Engineer: The target is the quinol monooxygenase YgiN from Streptomycetaceae, possibly just one domain of it. Our binder is a nanobody.

Target sequence: MPLTVVARFEAGPGQEDRLRTELEAMIEPSVDEPGCLAYELYVDPNRPGRMAVVEEWTCRPAFERHAAGAYRRRVADLLAGPVTVQYLTES

Starting nanobody: QWQLVESGGGLVQAGGSLRLSCTASGFTFSGNRMGWYRQTAGNEREWVATINRSGDTLYADSVKGRFTISRDNAKNTVYLQMNSLKPEDTAVYYCAAIQARTREHSWGQGTPVTVSS

Computed backbone of the complex, before any changes:
């Protein structure tokens, strides 16, 4: 079953530019993952520390492998809290 | 826009094998991820397998262990080796070039596969 998710990232105080840089750097490797069908980064223009990635994956295990990847460890110290994942049912 | 042409479909008995080919033209094949999908009448296309630029692969659970995707960048061709075929594998098989950054996917015309019991 194809899977669509929205992953939401909130930067800790003063970490907005660093978080954005790390998330931007993940676009190219993510779009090359064999299970990735879409990977789009958005930044809230009114709250620049709030970012979302809209993702589409061939199956849930493909997303889970991606979400367990090293980049999530690299950004963990930049976040105000845990990454929030919203699953969409009709992708 | 890419052009993709599938070939190798046909009629085969259950337990048999087929090898599908998909040849790409009008673009740089080696820089793109490729996939195979299949479709039965009245249903949405179902993902079967994907291969990325480096040759890493991923398979749907329904075909894992039976199907193998591969690519030959020198020939601009992606293959699907289908072994141990079942009647449930009967479908039109489509090749796709996958553009996750833009959500633009290019499709071939499809090649029909029929697996009789």
């Amino acid at each position: 079953m194809p899977l669509t998710v929205v992953a939401r990232f909130e930067a800790g105080p003063g970490q907005e530019d660093r978080l954005r840089t790390e998330l931007e750097a993940m676009i190219e490797p993510s779009v090359d993952e064999p299970g990735c069908l879409a990977y789009e980064l958005y930044v809230d223009p009114n709250r620049p520390g709030r970012m979302a990635v809209v993702e589409e994956w061939t199956c849930r295990p493909a997303f889970e492998r991606h979400a367990a990847g090293a980049y999530r460890r690299r950004v963990a110290d930049l976040l105000a809290g845990p990454v929030t994942v919203q699953y969409l049912t009709e992708s | 826009q890419w052009q993709l042409v599938e070939s190798g479909g046909g009629l085969v008995q259950a337990g048999g094998s087929l090898r599908l080919s998909c040849t790409a033209s009008g673009f740089t094949f080696s820089g793109n991820r490729m996939g195979w999908y299949r479709q039965t009448a009245g249903n949405e296309r179902e993902w079967v397998a994907t291969i990325n630029r480096s040759g890493d692969t991923l398979y749907a659970d329904s075909v894992k262990g039976r199907f193998t995707i591969s690519r030959d960048n020198a020939k601009n061709t992606v293959y699907l080796q289908m072994n141990s075929l079942k009647p449930e594998d009967t479908a039109v098989y489509y090749c796709a070039a996958i553009q996750a950054r833009t959500r633009e996917h290019s499709w071939g015309q499809g090649t029909p596969v029929t697996v009789s019991s």

Where does it sit?

Analyst: Mainly on an acidic helix carrying target E28, V31 and D32, the loop around P34, and the strand from L37 to E40. Numbering is sequential along each chain, not by an antibody scheme. All structures and binding outcomes here are computed, and none is measured.

Engineer: Binder N52, in CDR2, touches target D32 and P34 and hydrogen-bonds to the D32 backbone. Does N52F strengthen or weaken the complex?

Analyst: It is predicted to weaken it greatly, and the mutant has no reliable pose. Phenylalanine probably adds awkward bulk while removing the hydrogen-bonding amide.

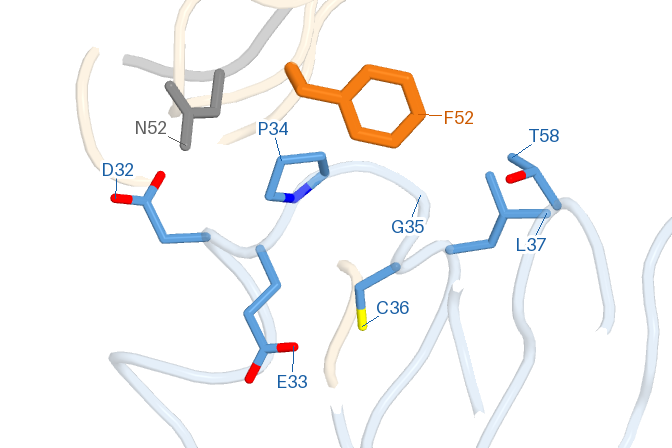
N52F near target D32 and P34, with the old side chain gray, the new one orange and target residues blue. The close-ups each come from a single predicted structure, whose polar contacts are dashed; the text counts only contacts that most of the models share.

Engineer: Binder R101, in CDR3, forms a salt bridge with target E28. How does R101G change affinity?

Analyst: It probably lowers it sharply, and the prediction settles on no arrangement. Glycine offers the helix no side chain and may loosen CDR3.

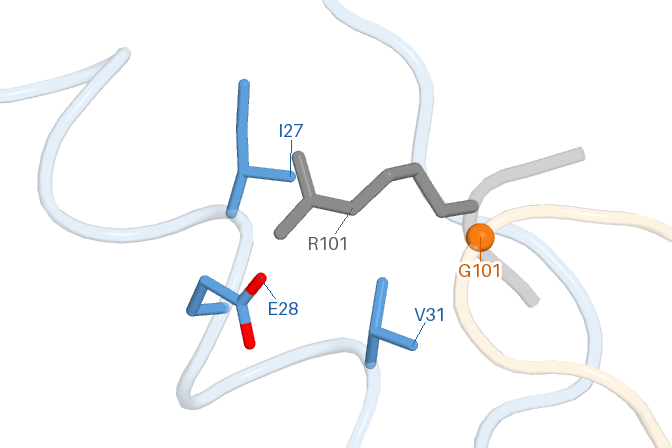
R101G beside target I27, E28 and V31.

Engineer: Binder A100, also in CDR3, nestles among target V31, C36, L37 and A38, with a backbone-to-backbone hydrogen bond to Y39. Should A100M go into the affinity-maturation round?

Analyst: No; it seems to undermine predicted binding badly. No dependable pose emerges, but methionine may be too long where the backbones approach so closely.

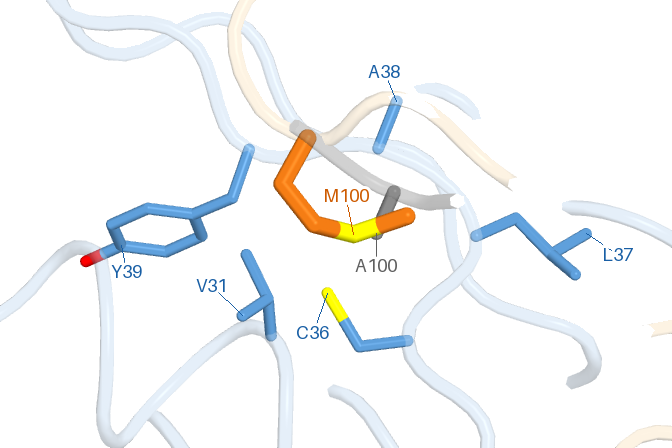
A100M among target V31 and C36 to Y39.

Engineer: Does R101I, replacing the arginine paired with target E28, make this a weaker binder?

Analyst: Yes, weaker in the prediction, with its placement uncertain. Isoleucine lacks the charge, and its short, branched shape may reach the helix poorly.

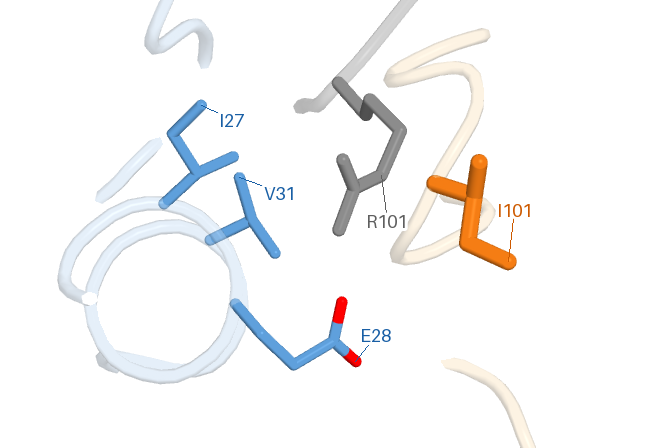
R101I laid onto the baseline's pose, near target E28 and V31.

Engineer: Is A100N, at the alanine lying against target V31 and L37, likely to strengthen binding?

Analyst: No, a large loss is expected. The new contacts are unresolved, though a polar amide plausibly suits this mostly nonpolar spot badly.

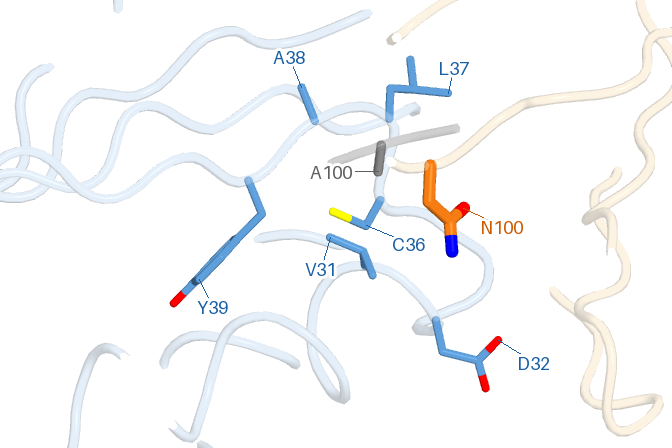
A100N near target V31, L37 and Y39.

Engineer: One mutant combines N52G, Q99M and R101F. Binder N52 holds target D32 and P34, Q99 in CDR3 grazes target L37, and R101 pairs with target E28. Does the set strengthen or weaken the complex?

Analyst: It greatly weakens the modelled complex, leaving no trustworthy pose. Removing two polar interactions may contribute, but the blame cannot be divided among the edits.

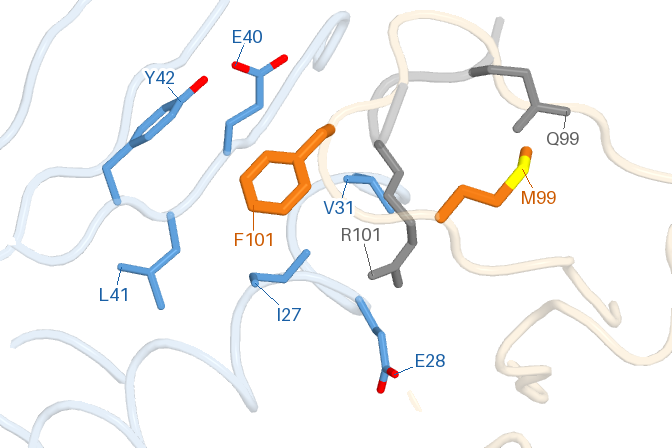
R101F and Q99M, with target E28, V31, E40 and Y42.

Engineer: How does A100L change affinity, given alanine's contacts with target V31 and the strand?

Analyst: Predicted affinity falls steeply, and the binder's position is unclear. Leucine is nonpolar too, so its size is the likely problem.

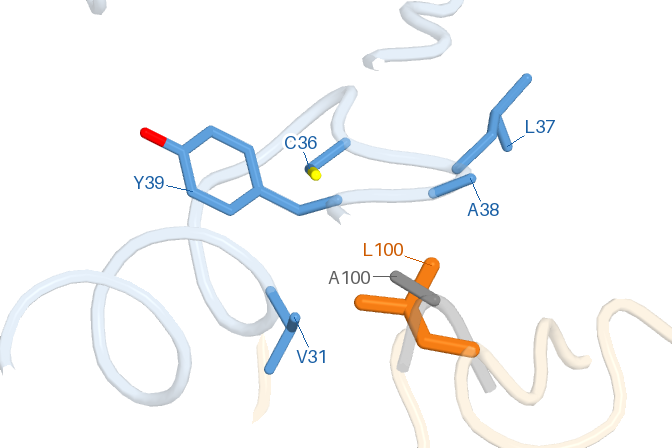
A100L among target V31, C36, L37 and A38.

Engineer: Binder R103, in CDR3, lies against target A38 and E40, forming a salt bridge with the latter. Should R103K go into maturation?

Analyst: No; computed binding suffers severely, with no convincing pose. Lysine keeps the charge, so arginine's reach or its flat group of hydrogen-bond donors probably matters.

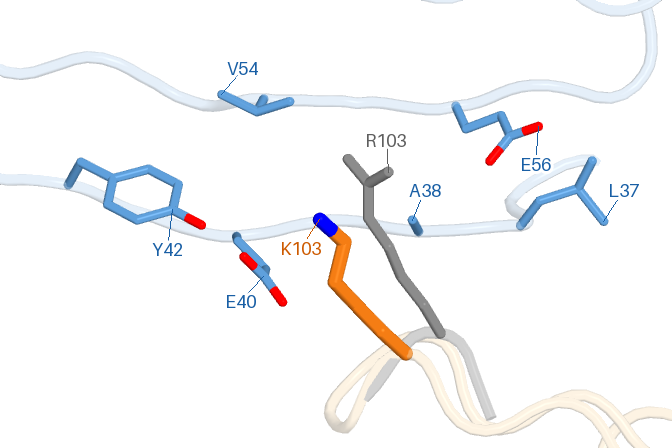
R103K near target A38, E40 and E56.

Engineer: Does R103N, at that same contact with target A38 and E40, make the binder weaker?

Analyst: Yes, far weaker by prediction, and it cannot be placed reliably. Short, neutral asparagine presumably cannot stand in for arginine against the glutamate.

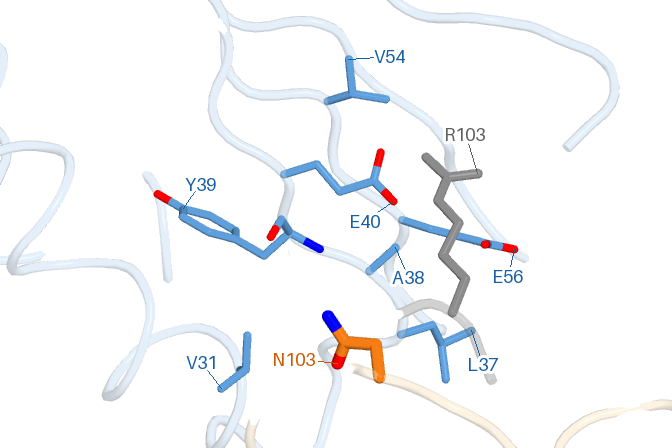
R103N laid onto the baseline's pose, near target A38 and E40.

Engineer: Is A100P likely to strengthen binding, where alanine's backbone bonds to target Y39?

Analyst: Yes, a gain is predicted, and this mutant becomes the baseline. Proline keeps that bond and all of alanine's packing partners. Binder H105 gains a hydrogen bond to the target L37 backbone, while binder R33 loses target D32 and C36, and binder N52 loses target P34. The compact ring may hold CDR3 in a suitable shape.

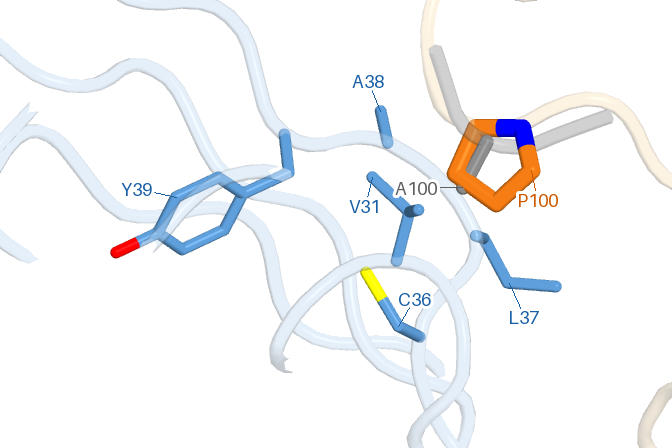
A100P among target V31 and C36 to Y39.

Engineer: Binder P100 now rests on target V31 and C36 to A38. Does P100S strengthen or weaken the complex?

Analyst: It weakens the predicted complex substantially, leaving the pose unresolved. Serine is small but polar and more flexible, so smallness alone seems insufficient.

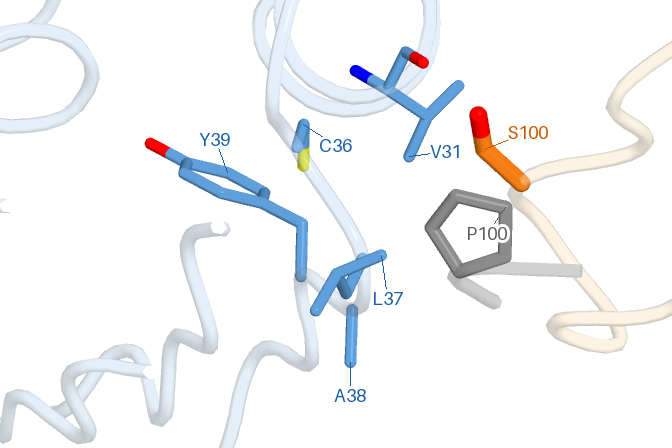
P100S near target V31, L37 and Y39.

Engineer: Binder E104, in CDR3, has no lasting contact with the target. How does E104S change affinity?

Analyst: It probably lowers it, according to the prediction. Serine makes no lasting contact either, but the hydrogen bonds from binder P100 and H105 to the target strand disappear. Binder R33 gains a bond to the target E33 backbone and stops packing against target V31, which binder R101 now touches. The glutamate may support the loop's shape indirectly.

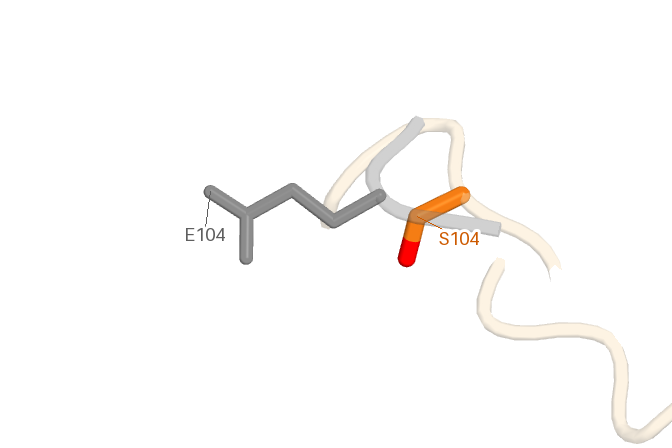
E104S, with no target residue close enough to be drawn.

Engineer: Binder R33, in CDR1, touches target V31 and hydrogen-bonds to its backbone. Should R33K go into maturation?

Analyst: Yes; it seems to boost predicted binding, and joins P100 in the baseline. Lysine bonds to the backbones of target V31, E33 and C36 and leans on P34, although binder H105 loses its bond to target L37. The compact ammonium tip probably fits this cluster of carbonyls better.

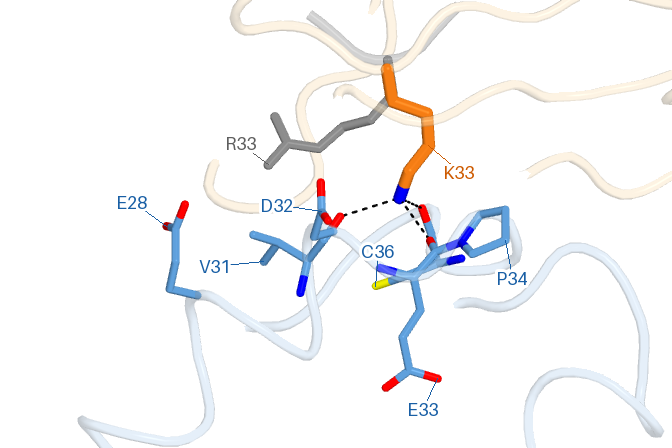
R33K with target V31, E33, P34 and C36.

Engineer: Binder T50, in CDR2, sits against target P34. Does T50F make the binder weaker?

Analyst: Yes, it is expected to be much weaker. Yet phenylalanine reaches target P34, L37 and T58, and binder N52, R53 and S54 gain hydrogen bonds to target D32. Only binder D56's contact with target P34 goes, so the contacts do not explain the drop.

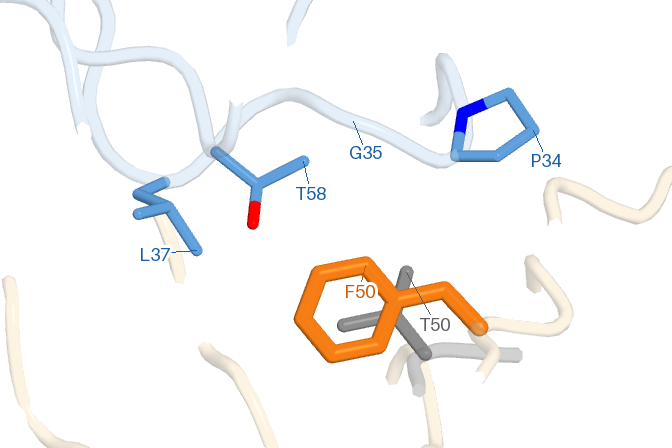
T50F beside target P34, L37 and T58.

Engineer: In this baseline, binder R101 pairs with target E28 and touches V31. Is R101Y likely to strengthen binding?

Analyst: No, it is predicted to be about neutral, so arginine stays. Tyrosine loses the salt bridge but keeps the target V31 contact. The charge therefore seems dispensable if the side chain covers the helix, as glycine and isoleucine may fail to do.

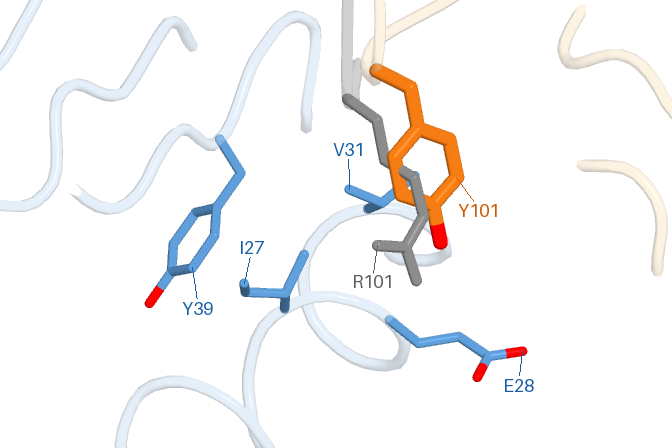
R101Y near target E28, V31 and Y39.

Engineer: Take G31K, P100A and H105I together. Binder G31, in CDR1, has no stable target contact, P100 fits between target V31 and the strand, and H105, in CDR3, brushes target L37. Do they strengthen or weaken the complex?

Analyst: They strengthen the modelled complex, and all three enter the baseline. Neither K31 nor I105 touches the target steadily, and A100 keeps proline's contacts except target A38. Binder K33 gains packing against target D32, binder R53 loses its salt bridge to target E28, and binder R103 loses packing against target E40. Extra positive charge might suit this acidic site, but the contacts give no clear explanation, and no single edit can take the credit.

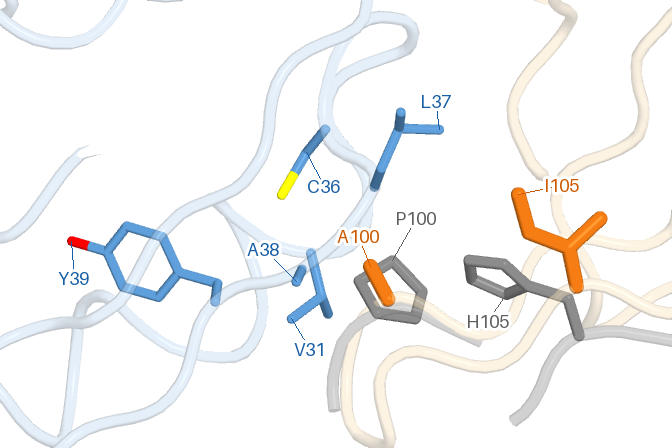
P100A and H105I, with target V31, L37 and Y39.

Engineer: Binder A100 touches target V31, C36 and L37 and bonds to Y39. How does A100Y change affinity?

Analyst: It lowers the expected affinity. Tyrosine retains only the target V31 contact, and binder K33 stops packing against target D32. The ring probably pushes CDR3 off the strand.

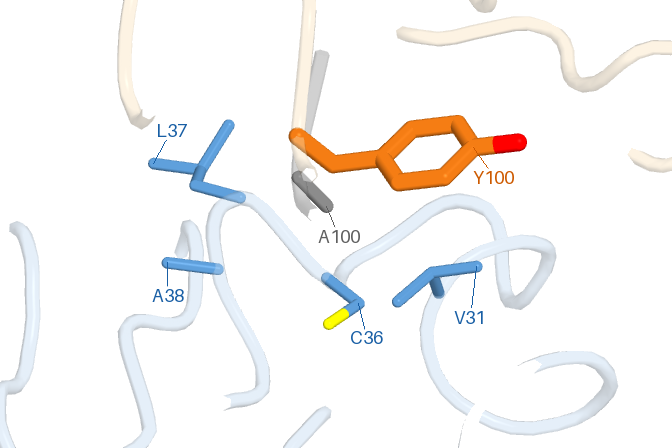
A100Y near target V31, C36 and L37.

Engineer: Which design ranks highest overall?

Analyst: The one differing from the start by G31K, R33K and H105I, with alanine at position 100. Its predicted binding is far better than the start's, and its interface is modelled with confidence.

Its sequence: QWQLVESGGGLVQAGGSLRLSCTASGFTFSKNKMGWYRQTAGNEREWVATINRSGDTLYADSVKGRFTISRDNAKNTVYLQMNSLKPEDTAVYYCAAIQARTREISWGQGTPVTVSS

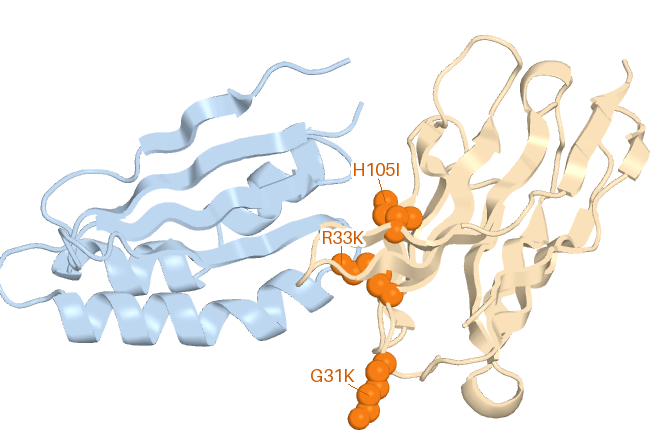
The whole final complex, with the target pale blue, the binder pale orange and side chains that differ from the start as orange spheres.

Engineer: So what does this target want from a binder?

Analyst: At the target's helix end and loop, the predictions favor backbone hydrogen bonds from lysine at binder position 33 and the small polar T50 and N52. Around them, binder R53 pairs with target D32, binder D56 and L58 flank target P34, and framework W47 covers target T58 and C59.

In CDR3, they favor compact, nonpolar alanine or proline at 100, bonded through the backbone to target Y39, while binder I98 rests on target L37. They prefer arginine at 103 for target E40, accept arginine or tyrosine at 101, and favor keeping E104. They argue against phenylalanine at 50 or 52, bulky or polar residues at 100, glycine or isoleucine at 101, and asparagine or even lysine at 103.